# Mutations in a minibinder directed at a Dyadobacter DUF2383 protein

The surface covered by the binder was a largely helical face of a DUF2383 domain-containing protein from Dyadobacter, where aliphatic and aromatic side chains lay among charged ones. The binder, an 82-residue miniprotein, met this face with its second and third helices and the loop between them. All structures and outcomes described here were predicted by a structural model and, although plausible, have not been checked by experiment.

Target sequence: MDNLPTFVTSIVRLWNVNQHREDLYKQAMALDNVGSLRKICSHGFISSLLFKKELQWVYDGIKCALSDGEIGSILGKKTEQNDASFFSAQDKLSIARILREQERRTIKLYKATLNAMNLSYDENQILTDHLEKLKDLDFNINRELINSYENFQPFQNPIA

Starting binder sequence: MSAEEIVEKLDQLLEKLVKDAKEEIAKNPGNIKEILRKFWKKFKKIVEENLDELADLDDDDPEWEEILREIVKEFIDKIKIA

Here is the predicted structure of the unmutated complex.
């Protein structure tokens, strides 16, 4: 861990942020009050699973066959942020804001990684494709925020 | 369409993709990395195209999530052995 190259630590950071995305979208999908946001959460969840596998692919040349637990432990875990995000969120708007903040942080990390690292063409393309998908998700979450605010319908689907 | 029907559809599509990937690798073993990436992209598209139907299965949210994880894992594992 102490002797890991900058490339490895950068890719593992992206892997870890996608694990956090996965956890948030999974929690959000299970809530009764997400309404139309549920489909966006499904896309976010699946994107996080696929991104983790592609990042493992990028990482593969250094350590093949690392488990999720092994990858997640490389930089030490930040576990306390994951548990509290949605327990106080009681409506779709609050959930969407939390998800959007996560995606904005993820987008920043991808942009920083792409700018700072000398990646191969294939590695660069993988991360760029991730960034494009993340921007699409951020846009879709924001659209749900705008629609909910303009219409102000607090219980369009009160039973899930 | 039921969760079982969607899962079976995805499983059949995965089997076809793995078979096609193995055939292409047999024809061009020097290009194995490029071929695997090509078929991974095809797999991703199939998953994404069926995602809205999976998300509509509210009664089965925990089950479809786990099924999808297993499908992704199985595809990765099957492609790796090629």

At the outset, binder helix 2 ran from W40, beside target E54 and W57, to A55 and D56, beside target K39. Binder helix 3 placed L68 and V72 on target I46 and L50, and brought E65 and R69 near target K26. Each mutant was made from, and compared with, the incumbent, meaning the best design up to that point.

## L51Y/A55R

Predicted affinity fell with L51Y/A55R, and the starting design remained the incumbent. On binder helix 2, L51 had rested against target S42, H43 and I46, and A55 against target K39. The mutant could not be placed reliably on the target, so its contacts were unknown. The larger side chains may have crowded the interface, and arginine may have been repelled by K39, but the two mutations could not be judged separately.

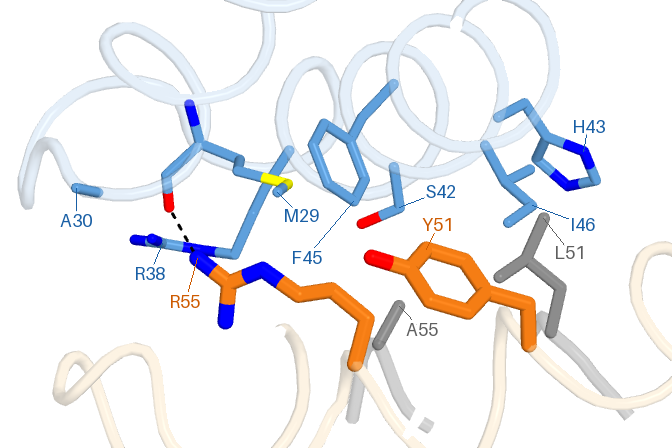
Binder mutations L51Y/A55R, with old side chains in gray and new ones in orange, near target residues including S42, H43 and I46 in blue. These views use one predicted model apiece and draw its polar contacts as dashes; only those that persist from model to model count as bonds in the text.

## R69P/I76E

R69P/I76E, both in helix 3, left predicted affinity about the same and was not kept. Binder R69 had formed a salt bridge with target E22 while lying close to the like charges of target K26 and K52. Proline retained only the packing against target L49. Binder E76 stayed against target K53 and added a salt bridge to it, while the bridge from binder D58 to target R38 disappeared. Any electrostatic gain may have been offset by the lost bridges or by proline's tendency to disrupt helices.

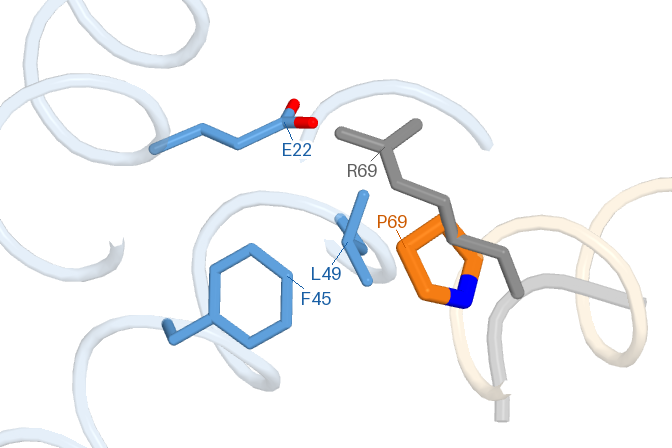
Binder mutation R69P with target E22, F45 and L49.

## R69E

Predicted affinity rose with R69E alone, and this mutant became the incumbent. The charge reversal exchanged a salt bridge to target E22 for one to target K26, and the side chain now lay against target F45 instead of L49. Pairing with a lysine that had repelled the arginine probably outweighed the new proximity to E22's negative charge. The gain came despite losses elsewhere, including binder D58's bridge to target R38.

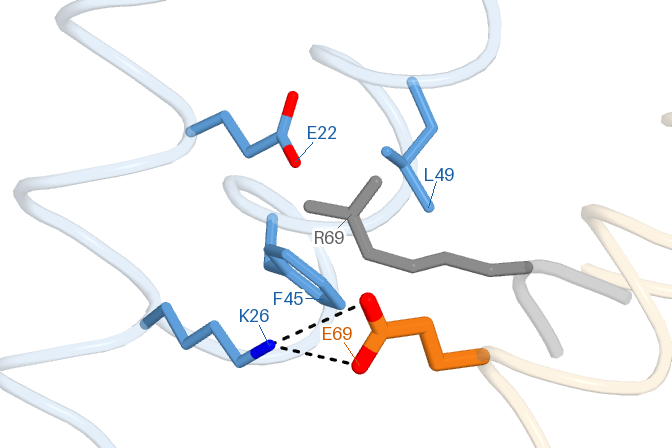
Binder mutation R69E among target E22, K26, F45 and L49.

## A55Q/I76M

The A55Q/I76M mutant had lower predicted affinity and was discarded. Binder Q55 kept alanine's contact with target K39, hydrogen-bonded to that residue's backbone and reached target S42. Binder M76 lay against target K53, as isoleucine had. Since packing was also gained elsewhere, the contacts did not explain the decrease.

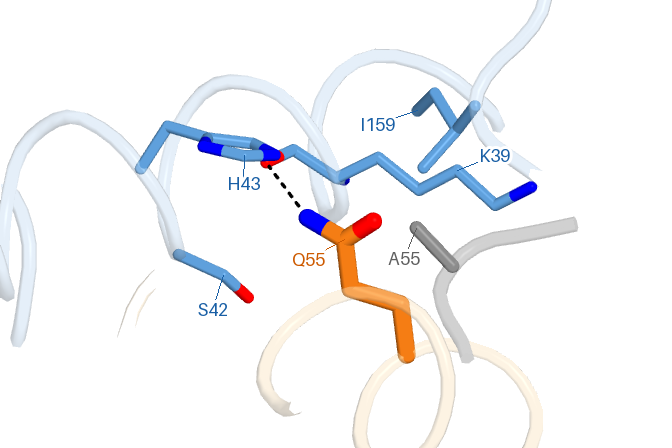
Binder mutation A55Q beside target K39, S42 and H43.

## L51I/K80A

Predicted affinity was essentially unchanged by L51I/K80A, so the incumbent stood. Binder I51 met the same target residues as leucine, S42, H43 and I46, suggesting that an aliphatic side chain of equal size could serve. Binder position 80, in the terminal loop, only grazed the target near K53, whether it held lysine or alanine.

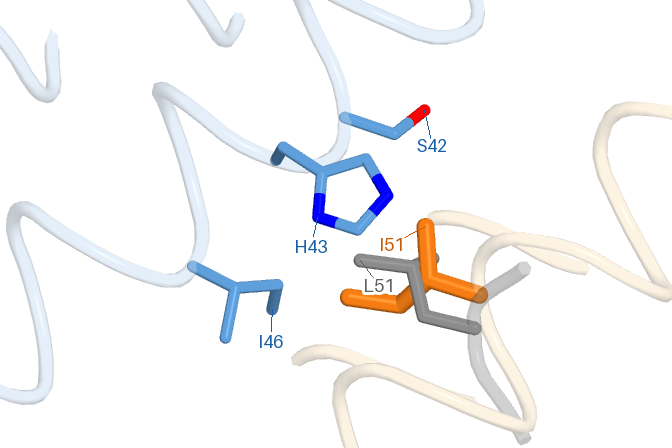
Binder mutation L51I with target S42, H43 and I46.

## D59E/E65L/I76V

D59E/E65L/I76V produced a large increase in predicted affinity, and all three mutations were carried forward. On binder helix 3, E65 had touched only target M29, whereas leucine extended to target F45 and I46 as well. Binder V76 lay against target W57 instead of K53, and E59 in the binder loop brushed target R38. Covering a hydrophobic patch with leucine in place of a carboxylate was the most plausible source of the gain, although this mutant did not isolate it.

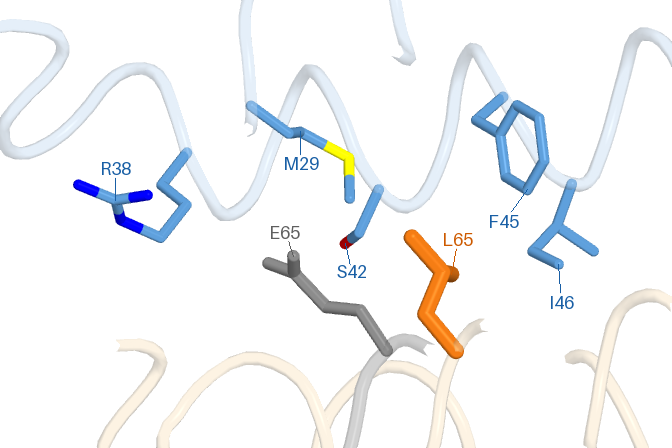
Binder mutation E65L with target residues including M29, F45 and I46.

## R37H/L65Q

With R37H/L65Q, predicted affinity fell sharply, and neither mutation was retained. Binder Q65 still met target M29 and F45 but no longer reached I46. On helix 2, binder H37 settled against target I126, whereas arginine had only skimmed target D122. The result was consistent with a preference for a nonpolar side chain at position 65, though R37H may have contributed.

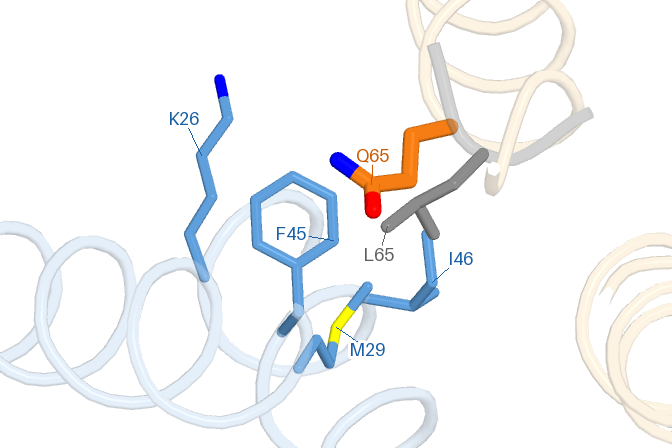
Binder mutation L65Q near target K26, M29, F45 and I46.

## F43I/V76S

Predicted affinity was far lower for F43I/V76S, which was set aside. Binder I43, in helix 2, lost the phenylalanine's marginal contact with target L50. Binder S76 gave up valine's packing against target W57 and scarcely reached K53. The salt bridge from binder E69 to target K26 was also lost. Serine may have been too small and polar to cover this end of the site, but altered packing around position 43 could not be excluded.

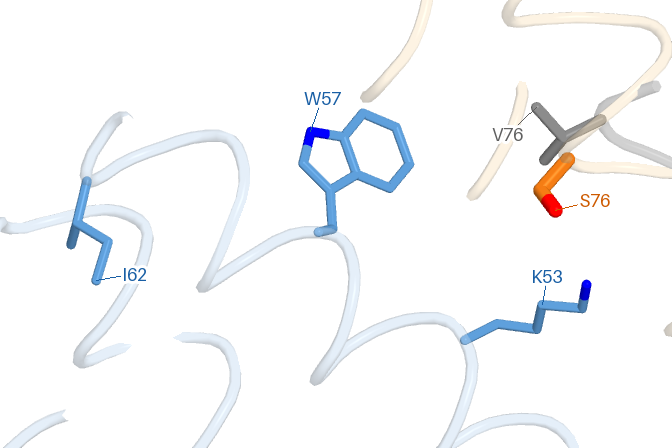
Binder mutation V76S with target K53, W57 and I62.

## L51A

The single mutation L51A decreased predicted affinity and was not adopted. Alanine remained against target S42 and H43, with a backbone hydrogen bond to S42, but lost the leucine's contact with target I46. Binder L65 also lost its contact with I46, although binder V47 gained one. Position 51 therefore appeared to need enough aliphatic bulk to reach that isoleucine.

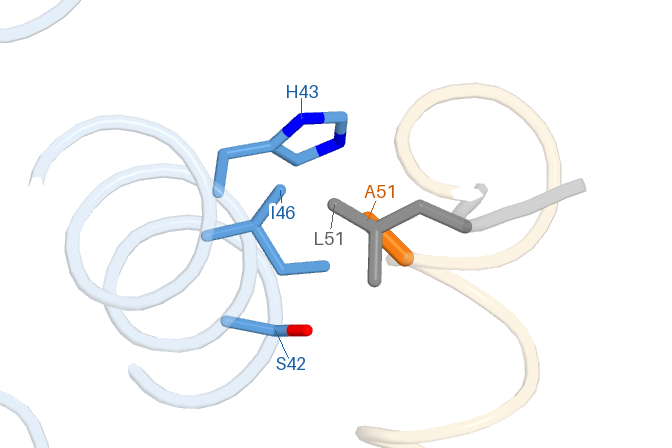
Binder mutation L51A beside target S42, H43 and I46.

## D52E/E70D

Predicted affinity was higher with D52E/E70D, making this mutant the new incumbent. On helix 2, binder E52 preserved the aspartate's hydrogen bond to target H43 and added a salt bridge to target K39, presumably because the extra methylene gave it more reach. Binder position 70 made no lasting contact with the target in either form. The contacts thus pointed to D52E, although an indirect effect of E70D remained possible.

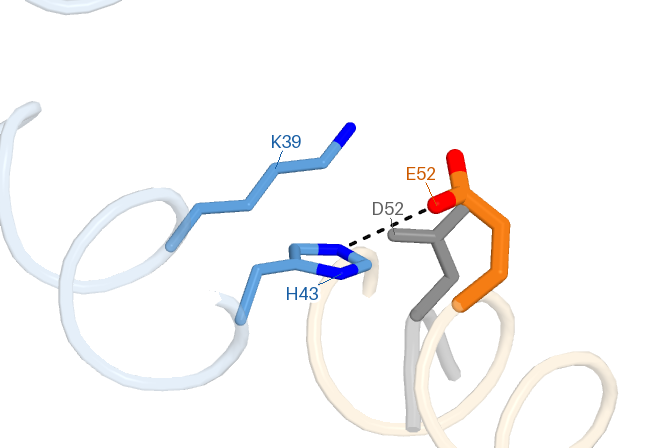
Binder mutation D52E with target K39 and H43.

## A55L/I79F

A55L/I79F lowered predicted affinity, and the incumbent was retained. Binder L55 spread beyond target K39 to S42 and H43, while F79, at a previously unengaged loop position, made backbone hydrogen bonds with target K53 and W57. However, binder L65 came away from target F45 and I46, and binder D60 lost its salt bridge to target R38. The new contacts may have come at the expense of more valuable ones.

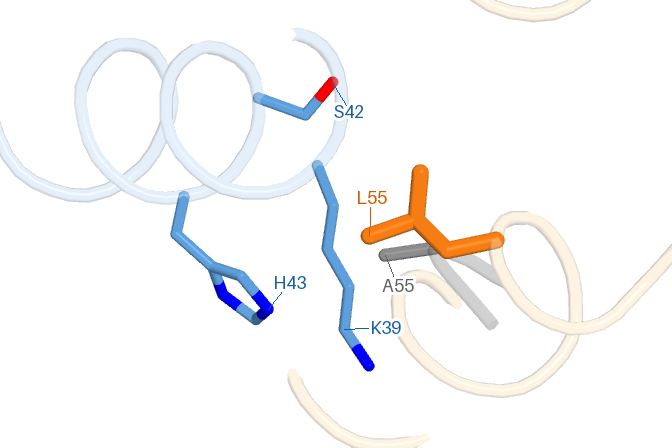
Binder mutation A55L near target K39, S42 and H43.

## A55L/V72T

When A55L was paired with V72T, predicted affinity decreased greatly, and this mutant was dropped. Binder L55 again covered target K39, S42 and H43. On helix 3, binder V72 had nestled against target L49 and L50, but threonine only brushed L50, and binder L68 lost contact with target I46. Threonine resembles valine in shape but replaces a methyl with a hydroxyl, which probably suited these leucines poorly. The share due to A55L was unresolved.

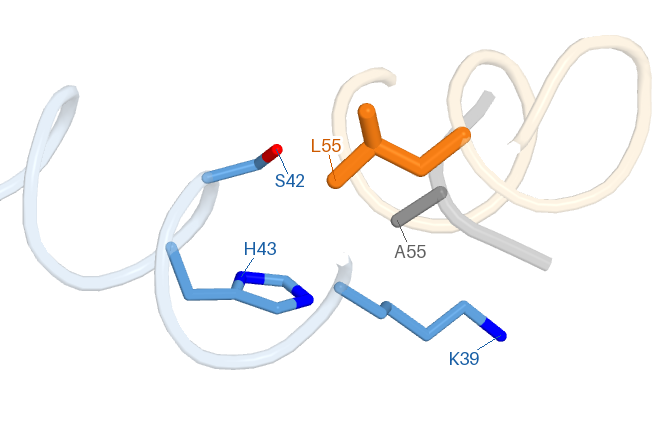
Target K39, S42 and H43 around binder mutation A55L.

## D60N/L68N

Predicted affinity fell steeply with D60N/L68N, leaving the incumbent in place. Neutralizing binder D60 reduced its salt bridge with target R38 to a hydrogen bond, and binder N68 kept little of the leucine's contact with target I46. The binder shifted on the target, and its L65 also left I46. Both the lost charge pair and the polar amide facing a hydrophobic surface could have contributed.

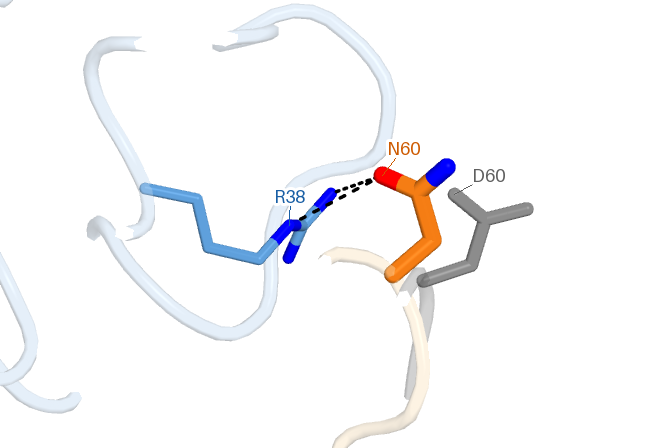
Binder mutation D60N beside target R38.

## V18F/E59D/V72T

The V18F/E59D/V72T mutant showed much lower predicted affinity and was not carried forward. Binder position 18, in helix 1, had no stable target contact before or after, and D59 lost only a glancing contact with target R38. Binder T72 disengaged from target L49 and L50, and binder L65 from target F45 and I46. Another large decrease involving V72T strengthened the case for a nonpolar residue there, although the bulky F18 might also have disturbed the binder's fold.

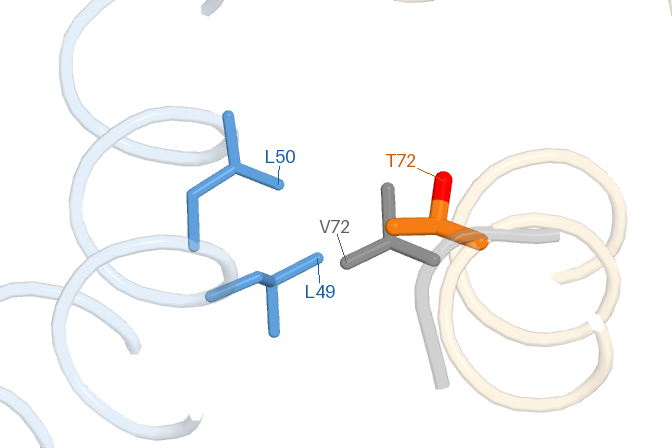
Binder mutation V72T with target L49 and L50.

## W40Y/E52S/D60Y

A large fall in predicted affinity followed W40Y/E52S/D60Y, and none of these mutations was kept. Binder Y40 retained tryptophan's packing against target L50, K53, E54 and W57, but hydrogen-bonded to the L50 backbone instead of E54. Binder S52 lost the salt bridge to target K39 and the hydrogen bond to target H43, while binder Y60 merely lay against target R38, its former salt-bridge partner. Binder L68 also parted from target I46. Removing acidic groups opposite a basic patch was a likely cause, though a cost from W40Y could not be ruled out.

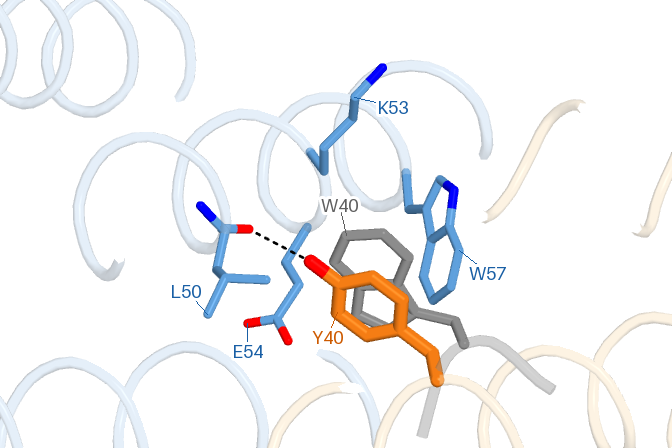
Binder mutation W40Y among target L50, K53, E54 and W57.

## F43S/V76I

Predicted affinity increased with F43S/V76I, and the mutant replaced the incumbent. Binder V76 had by then only grazed target W57, whereas isoleucine lay against target L49 and L50 and made a backbone hydrogen bond with target K53. Binder S43 lost the phenylalanine's faint contact with L50.

The binder also moved, so that its E48 met target L50, its E52 formed a salt bridge with target K133, and its D56 hydrogen-bonded to target H43. In exchange, binder W40 left target L50 and W57, and binder L51 left target S42. Isoleucine's coverage of the leucines may have helped, but the gain could not be assigned to either mutation.

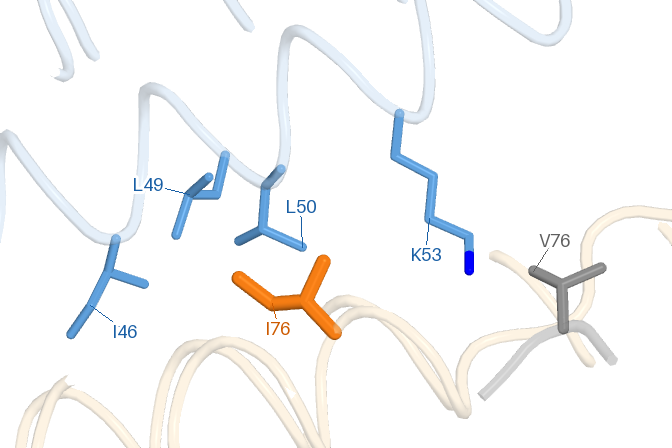
Binder mutation V76I, with the old binder superimposed on the new pose, near target I46, L49, L50 and K53.

## The resulting design: F43S/D52E/D59E/E65L/R69E/E70D

The F43S/V76I mutant was the best design overall, with far higher predicted affinity than the starting binder and a confidently modelled interface. It carried six net mutations, position 76 having returned to its original isoleucine.

Final binder sequence: MSAEEIVEKLDQLLEKLVKDAKEEIAKNPGNIKEILRKFWKKSKKIVEENLEELADLDEDDPEWLEILEDIVKEFIDKIKIA

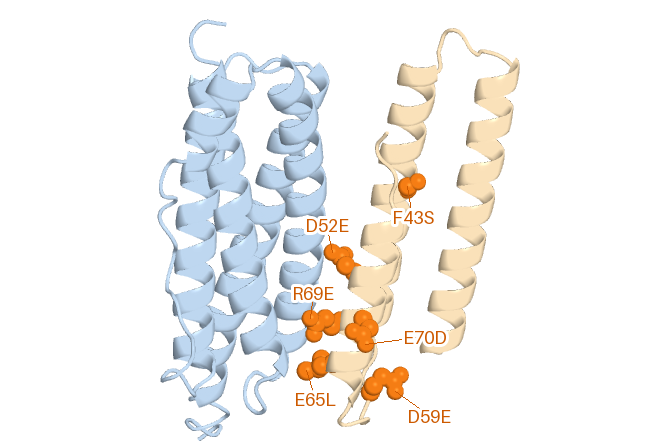
The whole final complex, with the target in pale blue, the binder in pale orange and side chains that differ from the start as orange spheres.

## What the predictions favored on this target

The predictions favored aliphatic side chains over the hydrophobic ridge formed by target I46, L49 and L50. In the final complex, binder L51 and V72 covered I46, and binder I76 covered the leucines. Leucine was also favored at binder position 65, although it ended beside target A30, having left its earlier partners.

Around this center, the predictions favored acidic side chains facing the target's lysines. Binder E69 paired with target K26, the only gain traced to a single mutation, and binder E48 and E52 paired with target K133. Binder R37 and K44 supplied the opposite charge for target D122 and E54, respectively.

The clearest change to avoid was shortening binder L51 to alanine. Evidence from combined mutations also argued against polar residues at binder positions 65, 68 and 72, serine at 76, loss of the negative charge at 52 or 60, and side chains larger than alanine at 55. Overall, the predictions favored close nonpolar coverage of the central ridge, bordered by complementary charges.